# Antibody Fv design against the pTKL SAM domain

The target was the SAM domain of the inactive protein tyrosine kinase pTKL from Plasmodium falciparum.

Target sequence: WSLREVIQWLMLCNVPVKWLISFYKNNITGDKLKYININTIRNELGIIAYGHAIKILQLIKNLQVM

Starting Fv, numbered sequentially along each chain: VH: QVQLQQPGTELVNPGASLKMSCKTSGYIFPGDSMHWVKQTPGQGLEWIGAIILYNGHTSYSQKFKGKATLTTDTSSSTAYMQLSSLTSEDSAVYYCARETERGFSYWGQGTSVTVSS VL: QIVLTQSPSSLAVSVGEKVTLSCKSSQSLLLKANQKSALAWYQQKSGRSPKLLLHWASTRASGVPDRFTGSGSGTDFTLTISSVKAEDLAVYYCQQYFDLPYTFGGGTKLEIK

Predicted structure:
Amino acid sequence: WSLREVIQWLMLCNVPVKWLISFYKNNITGDKLKYININTIRNELGIIAYGHAIKILQLIKNLQVM
Amino acid sequence: QVQLQQPGTELVNPGASLKMSCKTSGYIFPGDSMHWVKQTPGQGLEWIGAIILYNGHTSYSQKFKGKATLTTDTSSSTAYMQLSSLTSEDSAVYYCARETERGFSYWGQGTSVTVSS
Amino acid sequence: QIVLTQSPSSLAVSVGEKVTLSCKSSQSLLLKANQKSALAWYQQKSGRSPKLLLHWASTRASGVPDRFTGSGSGTDFTLTISSVKAEDLAVYYCQQYFDLPYTFGGGTKLEIK
Repeated sequence: WSLREVIQWLMLCNVPVKWLISFYKNNITGDKLKYININTIRNELGIIAYGHAIKILQLIKNLQVM
Repeated sequence: QVQLQQPGTELVNPGASLKMSCKTSGYIFPGDSMHWVKQTPGQGLEWIGAIILYNGHTSYSQKFKGKATLTTDTSSSTAYMQLSSLTSEDSAVYYCARETERGFSYWGQGTSVTVSS
Repeated sequence: QIVLTQSPSSLAVSVGEKVTLSCKSSQSLLLKANQKSALAWYQQKSGRSPKLLLHWASTRASGVPDRFTGSGSGTDFTLTISSVKAEDLAVYYCQQYFDLPYTFGGGTKLEIK
């Protein structure tokens, strides 16, 4: 998936704009999703709170099953 | 107004289990997590683990795996920690704290646990 | 796990004096995302729960007086109280939230002469 397609999917999942901006700034394309883990989300995407980071990780895993 | 209510004291026998509560009042955001912290004079503050309030997802410090079990009851807005196979080393004050993007912004008053001999 | 070392372990000062408390991390706490360090400072008065003073090393929590300032980045952090008041009698802890498990420093006990 392109960056635009990843962002569009996250928007449909009601992801807050500030987290969408993090995905955009880090150029998170579909190819990169399989390498994203909890540390990437917290350290490189700046989603530091434990519960928020886990929620994002679960959404990414659901996308990859498709 | 966010408030975290914990029972004040628990006196328990060695070898028993203890389930303590942390009742939240006020508004809770989805995805917020509750954290548990042990305090002793010799060990200071130790992070036990975290639980996501709405779905029960947990993470534990390696030291506390097998000792502590975190659960939630969303209908009563209450988080629980169960301590198993209690020894005198488990005598401590146990805090619940709510993590926000600004750190541990809300703390319970602590539960003082004494394991009698 | 990340080790936080606080110094001094205790100190005693007079009201109105400036104090500086140190917290050193075994690893960098600097986040790539925002170039801020994932370090918090807590104040704990006797018989009470910890109270958040600072987060992101230098950002004061709501209601925290201006005399409390935080500085440092990466591995070396400082909490400064510009003019100590009697009510500042407490133990001060640093805490990292850069990586799980979260860890705390051993604390610095501040006493008032």

Every structure and binding outcome here came from computation, not experiment.

## The light chain at target R42 and I48

The first step paired VH Y54H with VL Y97Q, and the predicted interaction suffered. VH Y54 had only grazed target K55 and Q58, and histidine made no steady contact. VL Q97 kept the backbone hydrogen bond to target R42 but lost tyrosine's packing on I48, while VL K32 lost its salt bridge to target E44. The starting Fv remained the working design.

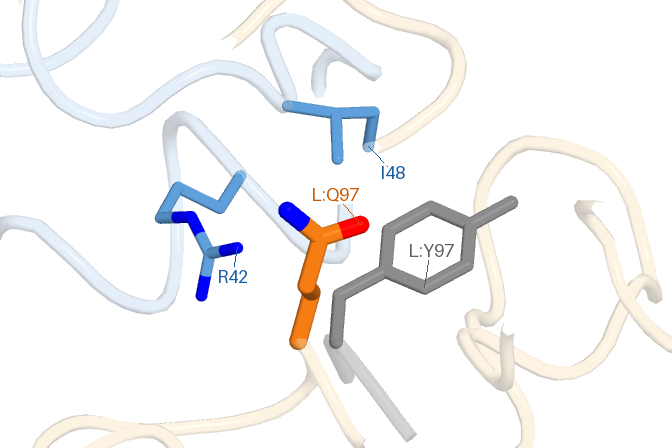
VL Y97Q beside target R42 and I48, with the old side chain gray, the new one orange and target residues blue. These views use one predicted model apiece and draw its polar contacts as dashes; a bond that most other predictions lack is treated as absent in the text.

Given VH S33I, VL L31I and VL Y102R, the binder was predicted to bind far worse. No reliable pose emerged. VH S33 had lain lightly against target Y50 and G51, VL L31 had packed on target N43 and I48, and VL Y102 had hydrogen-bonded to and packed on target R42. Arginine there may have repelled R42.

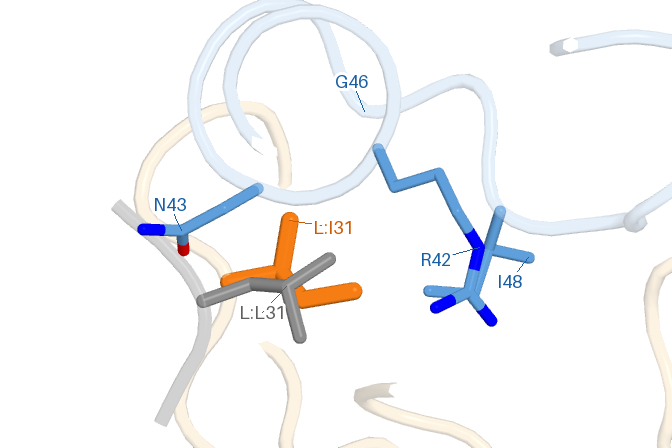
VL L31I, laid onto the earlier design's pose, with target R42, N43, G46 and I48.

Under VL L31R and Y102W, modelled affinity fell steeply. The complex could not be placed with confidence. The same two light-chain positions had changed, with a charge replacing the leucine against target I48 and a larger ring replacing the tyrosine at R42.

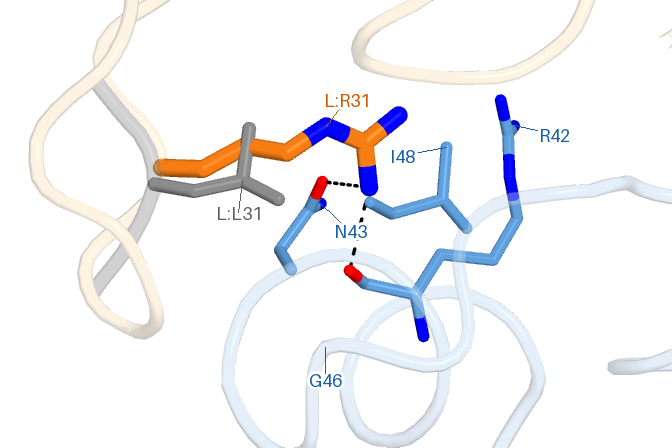
VL L31R with target R42, N43, G46 and I48.

By the model's reckoning, the VL W56I and Y102V variant was weaker than the working design. VL W56 had packed on target I48 and VL Y102 had engaged R42, but neither smaller replacement held a steady contact, probably for lack of reach. VL L31 also came away from target N43.

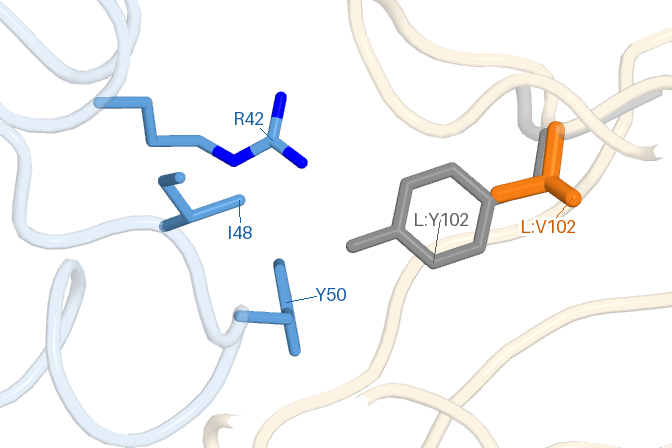
VL Y102V with target R42, I48 and Y50.

## The heavy chain around target Y50

With VH E99M and VL W56P included, the binder was expected to underperform the working design badly. Its pose was uncertain. VH E99 had packed on target A49 and hydrogen-bonded to the Y50 backbone, a role methionine is poorly equipped for. Proline also removed the VL ring that had covered target I48.

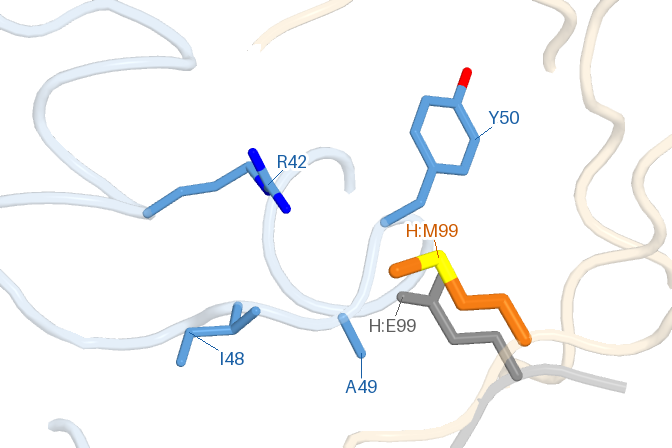
VH E99M with target R42, I48, A49 and Y50.

The predicted interaction with the VH S33W and E99P variant suffered greatly. Again there was no dependable pose. Tryptophan may have crowded target Y50 and G51, and proline could not supply glutamate's hydrogen bond to the Y50 backbone.

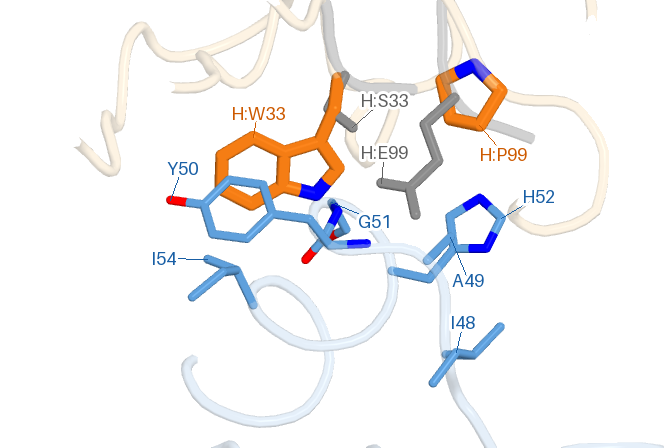
VH S33W and E99P, laid onto the earlier design's pose, with target I48 through H52 and I54.

Given VH I52R, VL L31M and VL Y102D, the binder was predicted to bind much worse. No convincing complex formed. VH I52 had packed on target Y50, G51 and I54, a largely nonpolar patch ill suited to arginine. Aspartate at VL 102 offered a charge complementary to target R42, but any benefit was hidden in this combination.

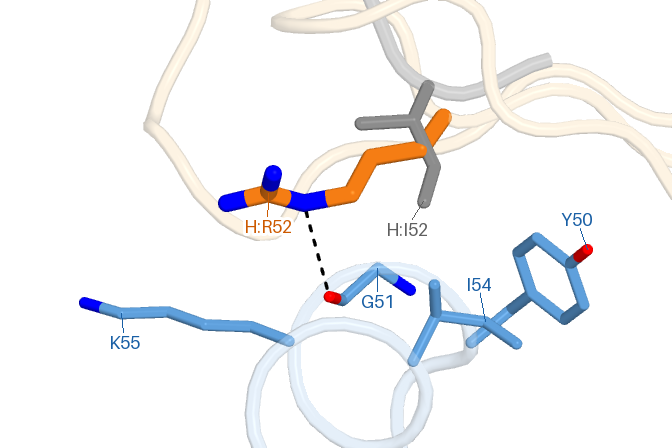
VH I52R with target Y50, G51, I54 and K55.

Under VH I52V and R102L, computed affinity moved upward. Valine retained the packing on target Y50, G51 and I54, while VH 102 made no steady contact as either residue. VH G31 gained a backbone-to-backbone hydrogen bond with target H52, and VH Y54 packed on target K55. VL K32 lost a backbone bond to target N43 and packing on E44, and VL Y102 lost packing on R42. The smaller valine may have let the heavy chain settle closer, though R102L could also have contributed. Both substitutions entered the working design.

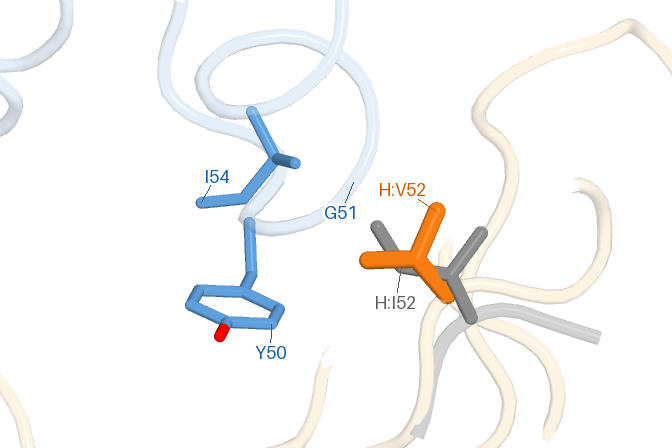
VH I52V with target Y50, G51 and I54.

## The heavy-chain loops along target G51 to K55

The model judged the VH G31Q and H35K variant far weaker than the working design. It found no trustworthy pose. VH G31 had supplied the backbone bond to target H52, whereas VH H35 had only brushed Y50. Lysine may have been hard to accommodate at the base of the loop, but the two effects were not separated.

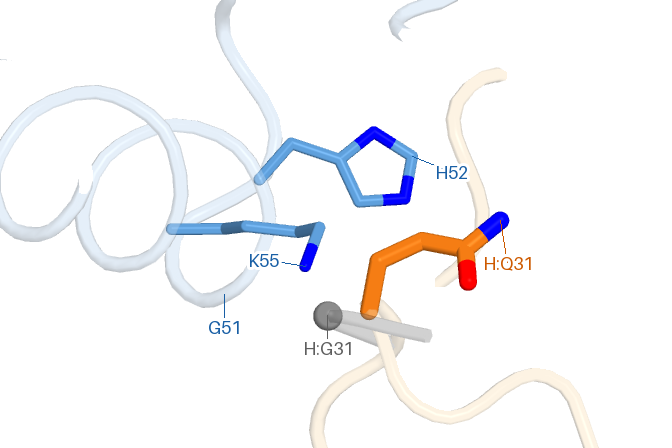
VH G31Q, laid onto the earlier design's pose, with target G51, H52 and K55.

With VH V52L and VL L30F, the binder was expected to fall far short of the working design. Leucine kept target G51 and I54 but lost Y50, and VL 30 lost its faint contact with target N43. VH F29 left target P16 and W19, and VL A33 lost its backbone bond to N43, although VL N34 gained contacts with target G46. Isoleucine had fitted at VH 52, so any fault in leucine probably lay in its shape.

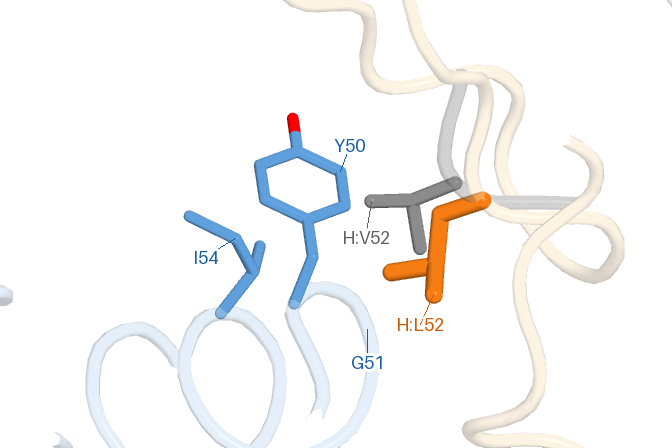
VH V52L with target Y50, G51 and I54.

The modelled interaction suffered with VH S33G and VL Y97L. Glycine gave up serine's light contact with target Y50. Like glutamine earlier, VL L97 preserved the backbone bond to target R42 but missed I48, suggesting that the tyrosine ring supplied useful reach. New contacts from VL Y102 to target R42 and the I48 backbone did not compensate.

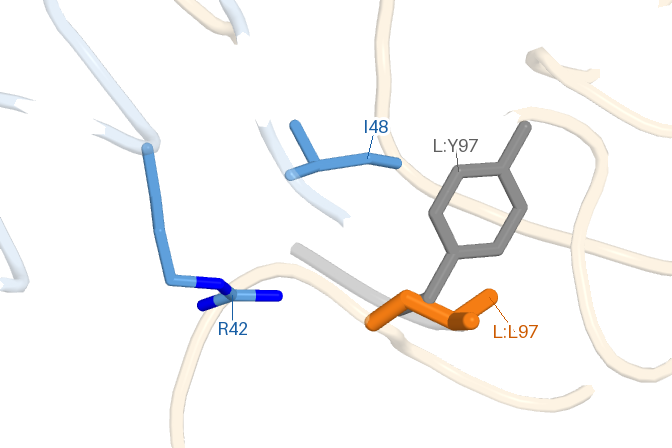
VL Y97L with target R42 and I48.

Given VH V52A and E101D, the binder was predicted to bind better. Alanine packed only on target I54, and aspartate preserved the salt bridge to target K18. VH S59 gained a backbone hydrogen bond to target Y50, while VL A33 lost packing on target L45. A smaller residue at VH 52 may have allowed the loop to reseat around Y50. Both substitutions were carried forward.

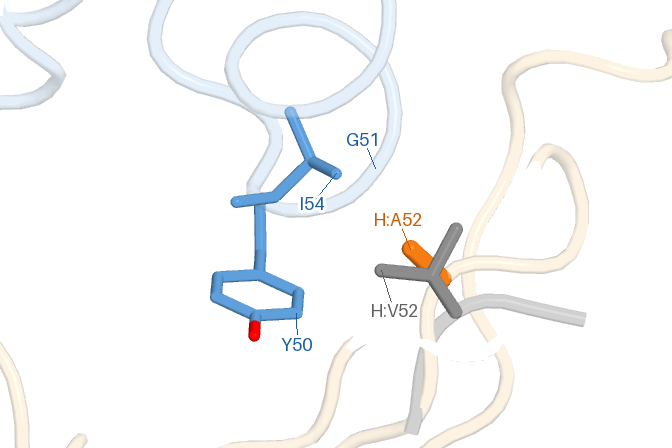
VH V52A with target Y50, G51 and I54.

## The edge at target K18, W19 and H52

Under VH G31L and D32L, predicted affinity moved downward. VH L31 packed on target K55 but lost the backbone bond to H52, and VH L32 lost aspartate's hydrogen bond to that same histidine. VH F29 also left target P16, W19 and H52. Added packing from VH S33 and A52 on target Y50, and VL Y102 on R42, did not make up the difference.

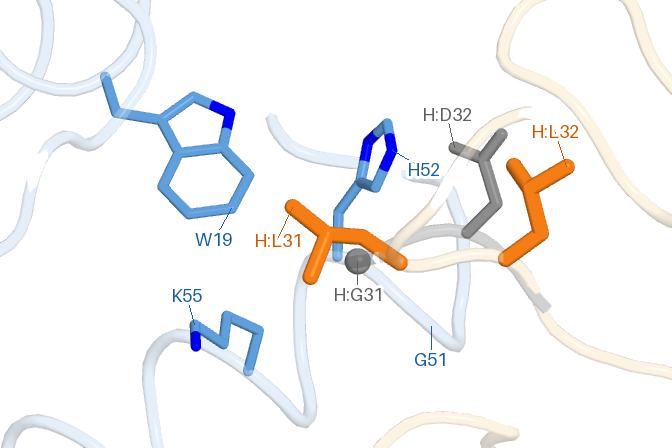
VH G31L and D32L with target W19, G51, H52 and K55.

By the model's reckoning, the variant with VH D32E, VH D101E and VL L30V was stronger than the working design. The restored VH E101 kept the salt bridge to target K18 and also packed on H52. VL V30 grazed target N43, VL K32 regained its backbone bond there, and VH S33 and A52 packed on target Y50. As in the previous step, the hydrogen bond from VH 32 and the VH F29 contacts disappeared, so neither seemed essential. The surviving VH G31 bond to target H52 was one plausible difference between the outcomes. All three substitutions joined the working design.

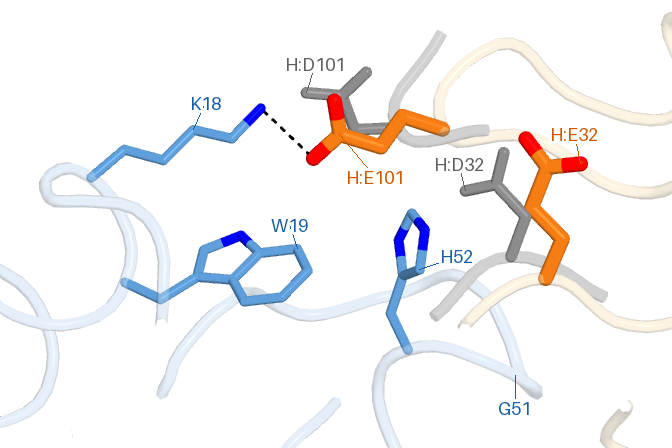
VH D101E and D32E with target K18, W19, G51 and H52.

## The rim at target K55 and Q58

With VH Y54F and VL Y102F, the binder was expected to underperform the working design. VH F54 added target I54 to its packing on K55 and Q58, but VH N55 lost its hydrogen bond to Q58. VL F102 still packed on target R42, yet without the hydroxyl it could not hydrogen-bond to it.

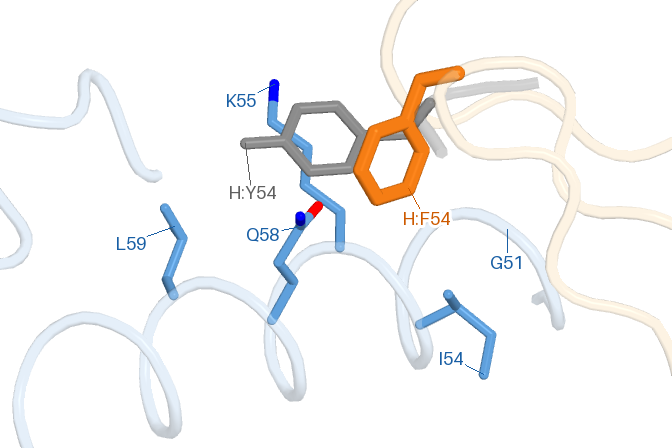
VH Y54F with target G51, I54, K55, Q58 and L59.

The predicted interaction was essentially unaffected by VH G31W and Y54F. Tryptophan packed on target W19 and K55 while keeping the backbone bond to H52, so glycine was not required for that bond. VH F54 packed on target I54 and K55, but VH 54 and N55 both lost target Q58, and VH A52 lost Y50. This pointed to VL Y102F as the previous step's liability, unless tryptophan had offset a cost of Y54F. The working design was left unchanged.

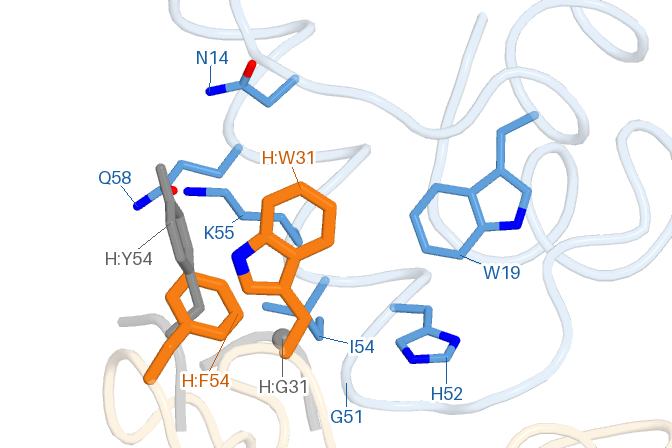
VH G31W and Y54F with target N14, W19, G51, H52, I54, K55 and Q58.

## What the target wants from a binder

The best design carried VH D32E, I52A and R102L and VL L30V. It had a confidently modelled interface and was predicted to bind far better than the start.

Final sequence: VH: QVQLQQPGTELVNPGASLKMSCKTSGYIFPGESMHWVKQTPGQGLEWIGAIALYNGHTSYSQKFKGKATLTTDTSSSTAYMQLSSLTSEDSAVYYCARETELGFSYWGQGTSVTVSS VL: QIVLTQSPSSLAVSVGEKVTLSCKSSQSLVLKANQKSALAWYQQKSGRSPKLLLHWASTRASGVPDRFTGSGSGTDFTLTISSVKAEDLAVYYCQQYFDLPYTFGGGTKLEIK

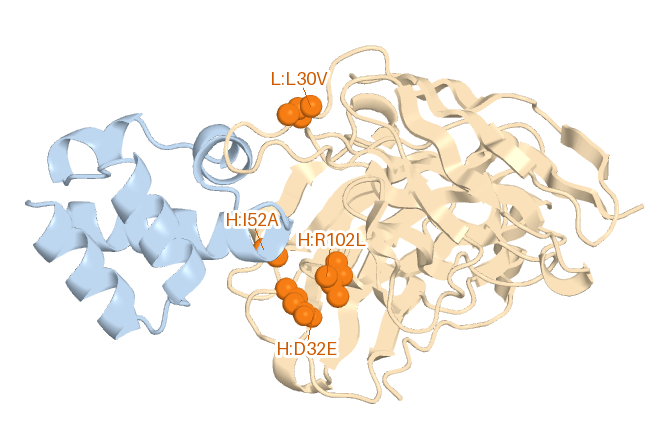
The final complex, with the target pale blue, the binder pale orange and side chains that differ from the start as orange spheres.

The predictions favored enclosing target Y50, with packing from VH S33, A50, A52, S59 and VL L100, and hydrogen bonds from VH H57, T58, S59 and E99. They favored a small nonpolar residue at VH 52, an acid at VH 101 facing target K18, and a backbone bond from VH 31 to target H52. VH Y54 and N55 held the rim at target K55 and Q58.

On the light chain, they favored tyrosine at VL 102 for target R42, and L31, W56 and Y97 against target I48. The backbones of VL K32 and A33 held target N43, and those of VL Y97 and F98 held R42.

The predictions argued against replacing VL Y102, VL L31 or VH E99, shrinking the aromatics at VL 56 and 97, enlarging VH 33, or putting leucine or arginine at VH 52. Every substitution was tested alongside others, so these preferences remained inferences from combinations.